# Swaps in a nanobody against a cyanobacterial DUF1818 protein

The surface covered by this nanobody ran from a helix, through a loop, onto an exposed strand of a DUF1818 domain-containing protein from Cyanobacteriota. It offered hydrophobic side chains to pack against and backbone groups to pair with. All structures and changes in binding described here were computed, and none was measured.

Target sequence: MKQKVLEGNGWRLGWNPEADNFRGLIAGPDWALELTAAELKDFCRLARQLDSTMNAMTVQLVDEERLSCEQETQIVWLEAEGFPTCYGLRFILLTGRKCEGEWPPDVVPQLISALDQLPFRDL

Starting nanobody: QVQLQESGGGLVQPGSSLRLSCAASGFTFSDYLMAWVRQAPGKGPEWVSSIAGDGSIKWYATSVKGRFSISRDNPSKTLYLQMNSLRPEDSAVYYCARGSTPGEIGGLAYRGQGTQVTVSS

In silico complex, binder last:
Amino acid sequence: MKQKVLEGNGWRLGWNPEADNFRGLIAGPDWALELTAAELKDFCRLARQLDSTMNAMTVQLVDEERLSCEQETQIVWLEAEGFPTCYGLRFILLTGRKCEGEWPPDVVPQLISALDQLPFRDL
Amino acid sequence: QVQLQESGGGLVQPGSSLRLSCAASGFTFSDYLMAWVRQAPGKGPEWVSSIAGDGSIKWYATSVKGRFSISRDNPSKTLYLQMNSLRPEDSAVYYCARGSTPGEIGGLAYRGQGTQVTVSS
Repeated sequence: MKQKVLEGNGWRLGWNPEADNFRGLIAGPDWALELTAAELKDFCRLARQLDSTMNAMTVQLVDEERLSCEQETQIVWLEAEGFPTCYGLRFILLTGRKCEGEWPPDVVPQLISALDQLPFRDL
Repeated sequence: QVQLQESGGGLVQPGSSLRLSCAASGFTFSDYLMAWVRQAPGKGPEWVSSIAGDGSIKWYATSVKGRFSISRDNPSKTLYLQMNSLRPEDSAVYYCARGSTPGEIGGLAYRGQGTQVTVSS
């Protein structure tokens, strides 16, 4: 697929493989960032990893507790903060542009589900 | 023969820092998630922080985020907890714990004897 935009309430994901530099898009409720392919790829991989690790933490908690989980590459920093099954997501570019954004907990589940629909694997 | 030995606790004033260590032996240290759990007198155990086997992912209870930092040195088989800006409510016995399943996030098994941290004026 040449170009794809996925969206829901409070989020968007875009992929345009024909763009020169900024082939990716992530957006929150009131912000949007164009990303390079490498930035979007790292975001997608880290977001899936953080979601899995947040959900798995329930076995270590005595009670439902708020926690923070963070992970980064050389390009992208990502933080999940909240409860294991209901958390917000915060994104920071570590490249020279130094941009950031966040999604509230009610947006995150649809955003995570949509990551698998991006056509990286269809190229 | 999983062995975990905590050290570095002590009596300090509020606002002070301490660094806890946990020496591990009897297993392939880098394969396992490691954690710190604390228990104050008369209270149940409270999870504090965890770190993935390769150190790439770190988790914190919100009560300690921004003040505590977990790390590990896999060659020396040592887990650390840097505790800054200590408060009286951080007073507890701190235990090093290992995950039950290599390569995965799961329940905690095995803990050491603990090291006492007391924060008081």

Numbering is sequential along each chain and follows no antibody scheme. In the starting model, binder K58, Y60 and T62 made backbone hydrogen bonds with target E70, S68 and R66, respectively. Binder W47 and W59 covered a patch formed by target T53, M57, L61, L67 and C69. On the target helix, Q60 was hydrogen-bonded to binder S50 and the backbone of G106, with L108 alongside.

Every swap was in the binder. Each variant was compared with its parent, the best design up to that point.

## I105→L/L108V

Two CDR3 residues changed together: I105, which rested on target T53 and A56, became leucine, and L108, which lay against target Q60, became valine. Predicted affinity decreased, and the starting design remained the parent. The variant could not be placed reliably on the target. Both swaps kept hydrophobic character, so shape may have mattered, but their effects could not be separated.

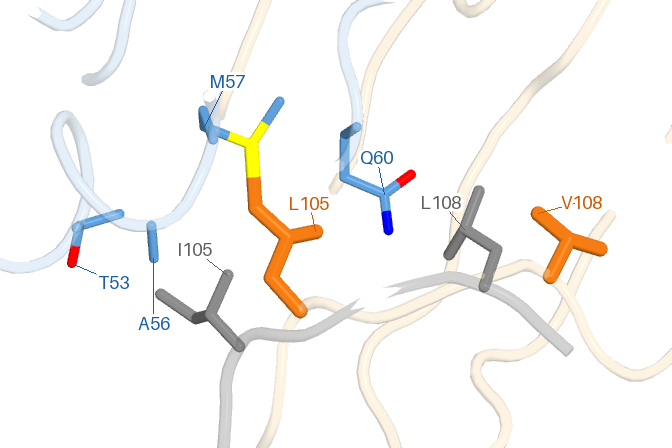
The I105→L/L108V swaps, with old side chains in gray, new ones in orange, and target T53, A56, M57 and Q60 in blue. Throughout, dashed lines are the polar contacts of just the one model drawn; only those that persist from model to model count as bonds in the text.

## K58→I

In CDR2, K58 paired with target E70 through its backbone and was swapped for isoleucine. The predicted effect was positive, and this variant became the parent. I58 only grazed target S68 and C69, while binder I57 lost its packing against target Q71. These contacts did not explain the gain, although isoleucine's preference for strand conformations may have contributed.

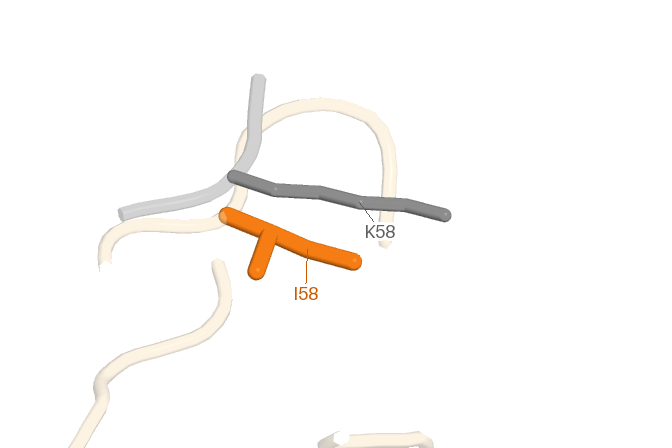
The K58→I swap, with no target residue near enough to be drawn.

## L108→F

Phenylalanine replaced the CDR3 leucine that leaned on target Q60. Predicted affinity decreased sharply, so leucine stayed. No dependable bound arrangement emerged, and one possible reason was that the rigid ring needed more room than the space beside Q60 allowed.

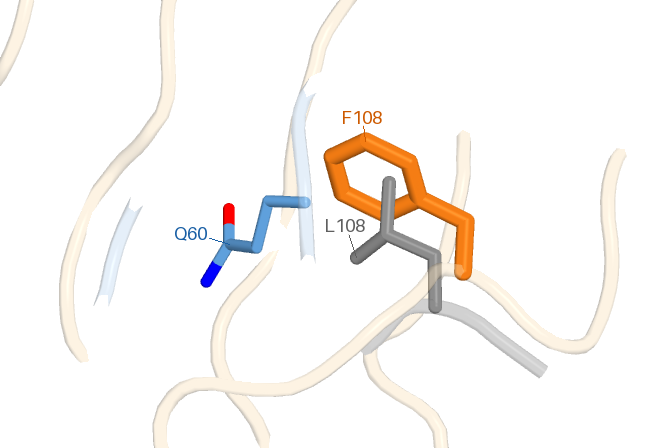
The L108→F swap beside target Q60.

## L108→I

The same leucine next to target Q60 was changed to its isomer, isoleucine. The predicted effect was negative, and the parent was kept. The model left the binder's position uncertain. Since size and hydrophobicity were essentially preserved, this parent seemed sensitive to side-chain shape at 108.

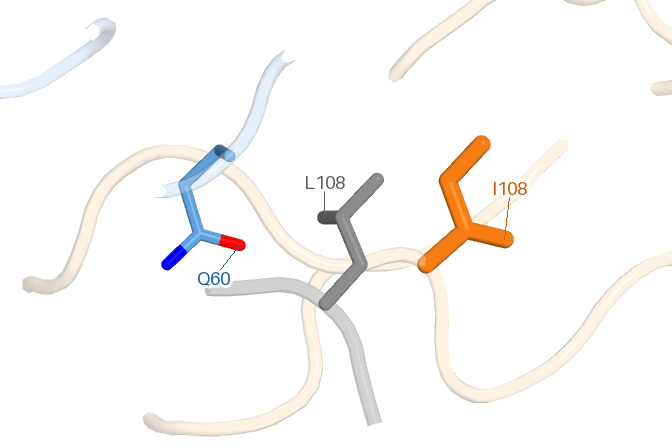
The L108→I swap with target Q60.

## S56→G/L108D

S56 in CDR2, which had no lasting target contact, became glycine, while L108, against target Q60, became aspartate. A large decrease in predicted affinity followed, and neither swap was retained. There was no trustworthy complex to inspect. Placing a charge at a packing position could have been costly, and glycine could have loosened CDR2, but neither was tested alone.

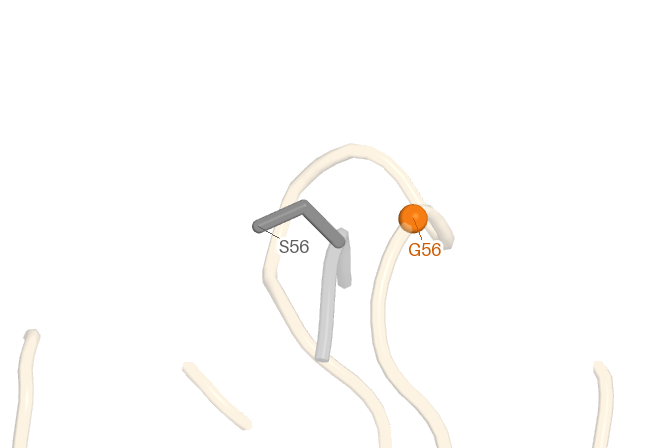
The S56→G swap, with no target residue within drawing distance.

## S50→N/G106W

This variant altered two hydrogen-bond partners of target Q60: S50 in CDR2 became asparagine, and G106 in CDR3 became tryptophan. The predicted effect was strongly negative, and the parent stood. The binder found no convincing placement. Both swaps added bulk around Q60, making crowding a plausible cause.

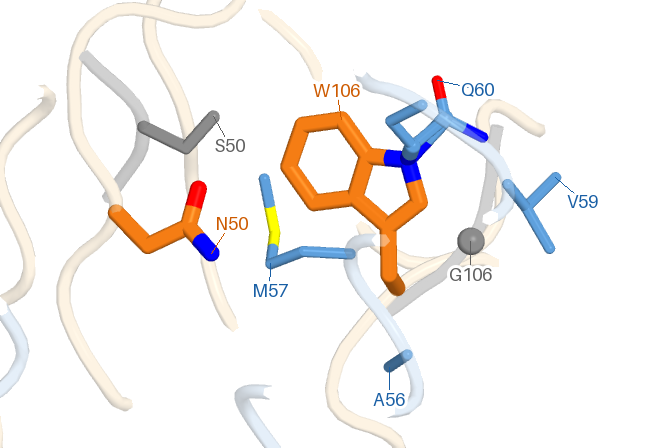
The S50→N/G106W swaps with target A56, M57, V59 and Q60.

## L33→T/S50H

Threonine replaced L33 in CDR1, which only brushed target Q60, and histidine replaced S50, which hydrogen-bonded to it. Predicted affinity decreased greatly, and both swaps were dropped. New contacts could not be assigned with confidence. Histidine may have been too large for the serine's site, though the smaller, more polar residue at 33 could also have contributed.

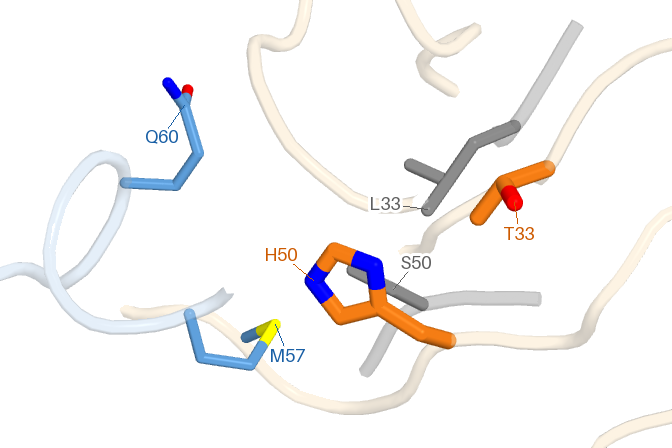
The L33→T/S50H swaps with target M57 and Q60.

## G106→L

G106, whose backbone bonded to target Q60, was changed on its own to leucine. The result was a large decrease in predicted affinity, so glycine was kept. The bound geometry was unresolved. Together with the tryptophan-containing variant, this suggested that the position had little room for a side chain, or that the loop needed a backbone shape most accessible to glycine.

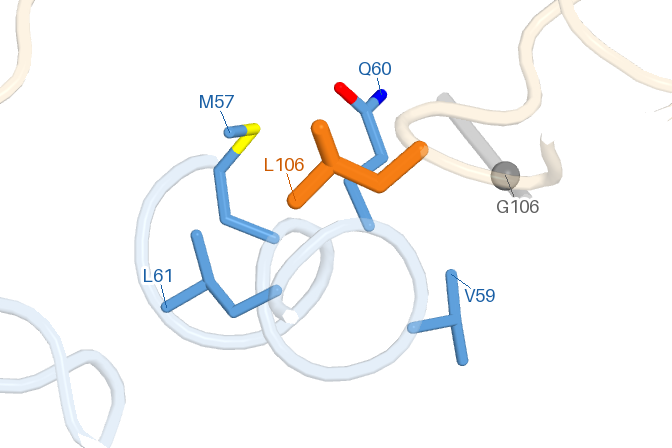
The G106→L variant laid onto the parent's pose, with target M57, V59, Q60 and L61.

## S50→Y

Tyrosine took the place of S50, the CDR2 hydrogen-bond partner of target Q60. The predicted effect was strongly negative, leaving the parent unchanged. No reliable complex was obtained. Tyrosine kept a hydroxyl but carried it much farther from the backbone. Every replacement at 50 was larger than serine, which pointed to limited space, although only this variant isolated the position.

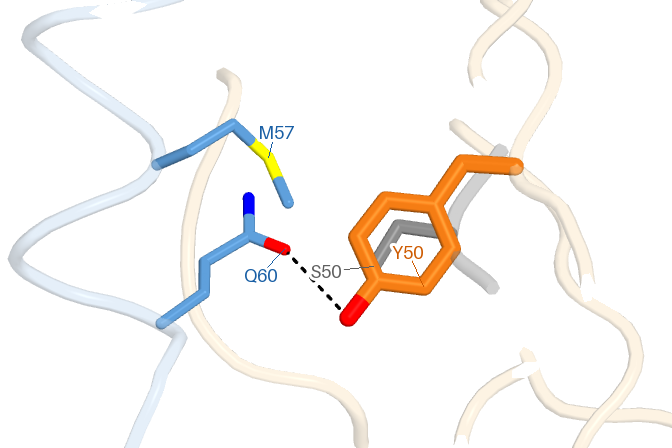
The S50→Y swap with target M57 and Q60.

## L33→I

L33, in marginal contact with target Q60, became isoleucine. Predicted affinity was essentially unchanged, and the swap was not carried forward. I33 touched Q60 just as lightly, so rearranging an aliphatic side chain of the same size apparently mattered little here.

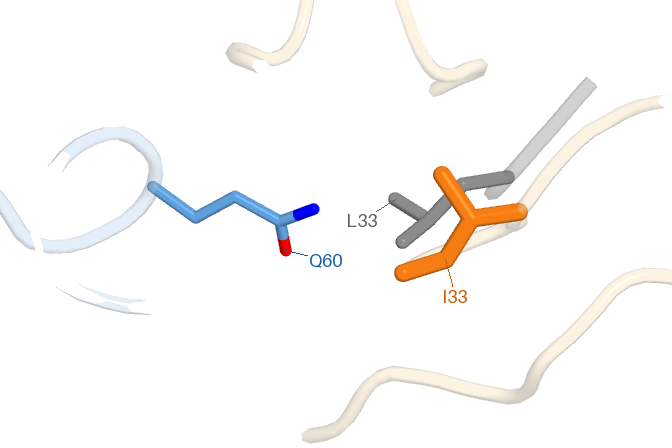
The L33→I swap near target Q60.

## W59→I/G99D

In the parent, W59 of CDR2 covered target T53, M57 and C69 and hydrogen-bonded to the T53 backbone, while G99 of CDR3 had no persistent contact. They became isoleucine and aspartate, respectively. Predicted affinity increased, and both swaps joined K58→I in the new parent.

I59 gave up the hydrogen bond but kept the packing and also reached target L67, while D99 hydrogen-bonded to target Q60. Binder I57 regained target Q71, binder I58 paired with the backbone of target E70, and binder I105 gained contact with target M57. Binder G106 lost its bond to Q60, and a like-charge approach between binder E46 and target E65 disappeared. The smaller residue at 59 may have let CDR2 settle against the target strand, but neither swap could be credited alone.

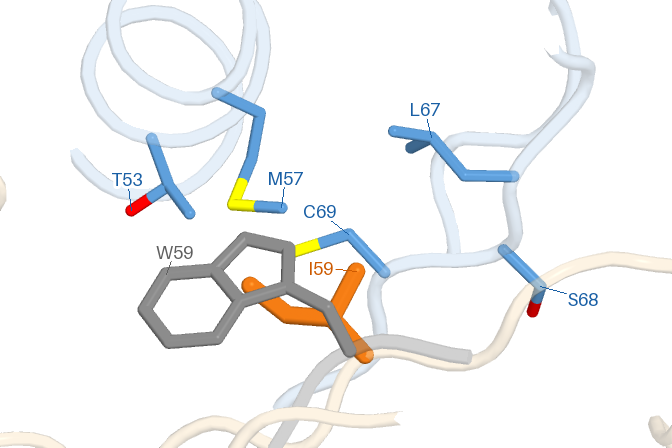
The W59→I swap with target T53, M57, L67, S68 and C69.

## G107→P

Proline replaced G107, a CDR3 residue that skimmed target V59 and Q60. The predicted effect was neutral, and the parent kept its glycine. P107 lightly touched V59, and the backbone bond from binder G106 to target Q60 returned. The loop apparently tolerated a constrained residue here, and recovering that bond brought no net benefit.

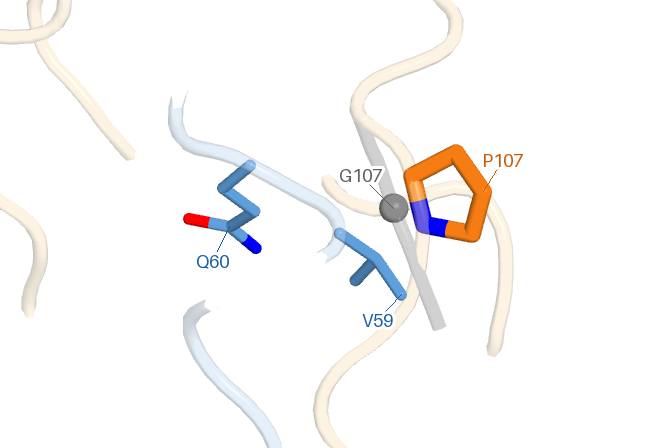
The G107→P swap with target V59 and Q60.

## L33→F

L33, still at the fringe of target Q60, was swapped for phenylalanine. Predicted affinity increased greatly, and the variant became the parent. F33 made no consistent target contact, and binder D99 lost its hydrogen bond to Q60, so the contacts did not account for the gain. The ring may have supported the binder's own loops better than leucine or isoleucine could, but this remained an inference.

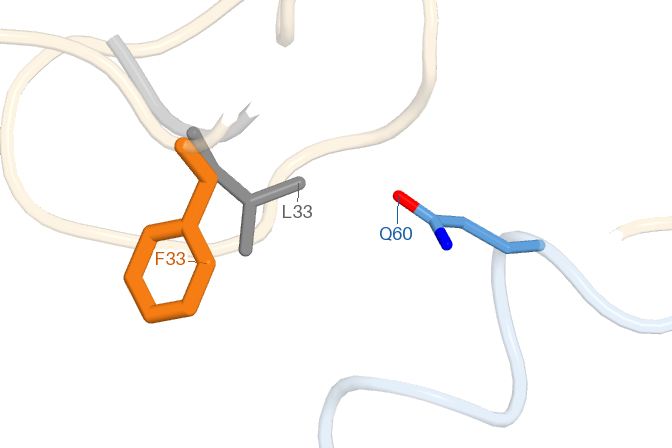
The L33→F swap, shown with target Q60.

## I105→T

I105 in CDR3, now seated against target A56, M57 and Q60, became threonine. Predicted affinity decreased, so isoleucine was retained. T105 formed a hydrogen bond to Q60 but lost the packing. The polar contact probably did not repay the loss of hydrophobic cover over the helix's alanine and methionine.

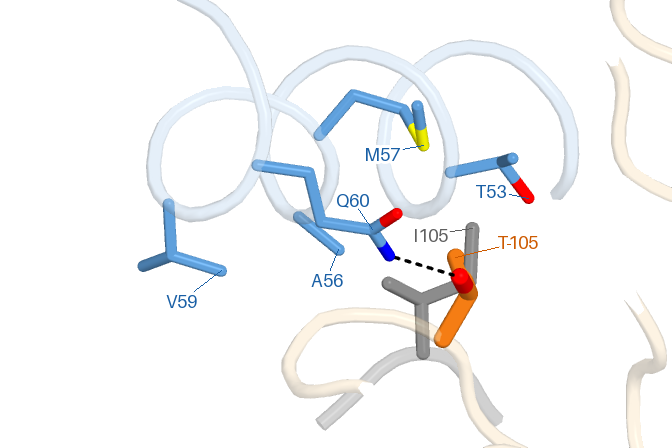
The I105→T swap with target T53, A56, M57, V59 and Q60.

## L108→T

Threonine was substituted for L108, which still rested against target Q60. Predicted affinity stayed about level, and the swap was not adopted. A backbone hydrogen bond from T108 to Q60 replaced the packing and may have compensated for it. Threonine branches near the backbone as isoleucine and valine do, so branching alone could not explain the earlier losses. Those variants also had different parents, which limited the comparison.

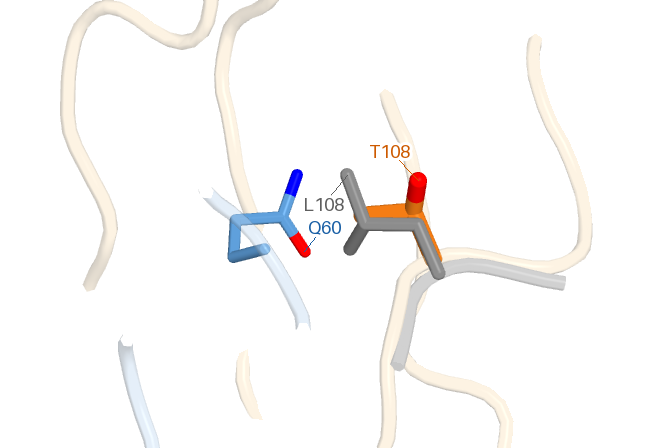
The L108→T swap next to target Q60.

## I57→F/I58N

In CDR2, I57 lay against target Q71 and I58 paired with the backbone of target E70; they became phenylalanine and asparagine. The predicted effect was strongly negative, and the parent was kept. F57 reached target T53 and C69 as well as Q71, and binder K65 gained a salt bridge to target E70. N58, however, lost the backbone bond and made only glancing contact with target S68, C69 and E70. Asparagine's weaker strand preference or the ring's bulk may have disturbed the pairing, despite the added contacts.

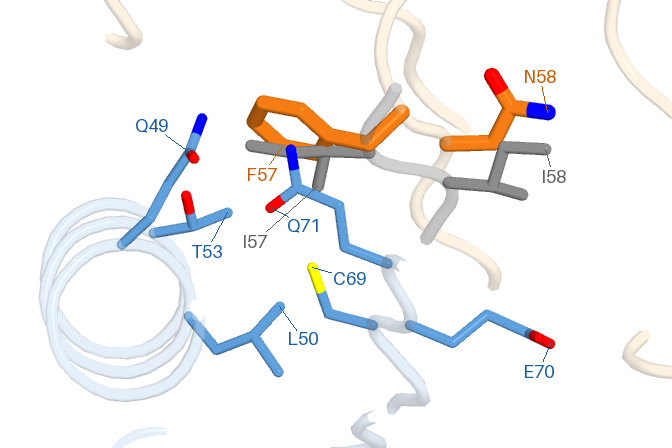
The I57→F/I58N swaps with target Q49, L50, T53, C69, E70 and Q71.

## The resulting design: L33→F/K58I/W59I/G99D

The best design overall was the parent established by L33→F. Its predicted affinity was far higher than that of the starting nanobody, and its interface was modelled with confidence.

Final nanobody: QVQLQESGGGLVQPGSSLRLSCAASGFTFSDYFMAWVRQAPGKGPEWVSSIAGDGSIIIYATSVKGRFSISRDNPSKTLYLQMNSLRPEDSAVYYCARDSTPGEIGGLAYRGQGTQVTVSS

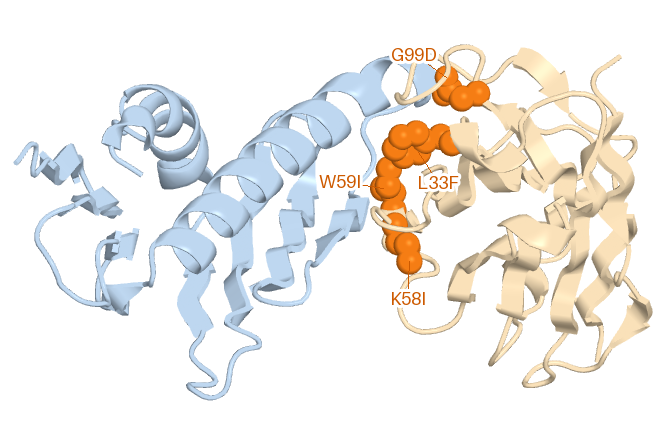
The whole final complex, with the target in pale blue, the binder in pale orange, and side chains that differ from the start as orange spheres.

## What the predictions favored on this surface

The predictions favored a binder that paired its backbone with the target's strand and adjoining loop, through I58 to target E70, Y60 to S68 and T62 to R66. Isoleucine was preferred to lysine at 58, perhaps for its strand propensity. Binder I57 against target Q71 and a salt bridge from binder K65 to target E79 flanked this pairing.

Hydrophobic side chains carried the neighboring patch. Binder W47, which was never varied, covered target M57, L61 and L67, and binder I59 covered T53, M57, L67 and C69. At binder 105, isoleucine packing on the helix did better than a threonine hydrogen bond. Phenylalanine at 33 gave the largest predicted gain from a single swap without steady target contact, whereas I59 and D99 were supported only as a pair. Binder E46 again lay near target E65 in the final model, a possible repulsion that no swap tested directly.

Around target Q60, the predictions favored keeping binder S50 and G106 small, even though their hydrogen bonds were absent from the final interface. Position 108 suited leucine and, in the final parent, threonine. The swaps to avoid on this evidence were added bulk at 50 or 106, phenylalanine or isoleucine at 108, and the combinations I105→L/L108V, S56→G/L108D and I57→F/I58N. Extra hydrogen bonds and contacts were not, by themselves, a dependable guide to higher predicted affinity.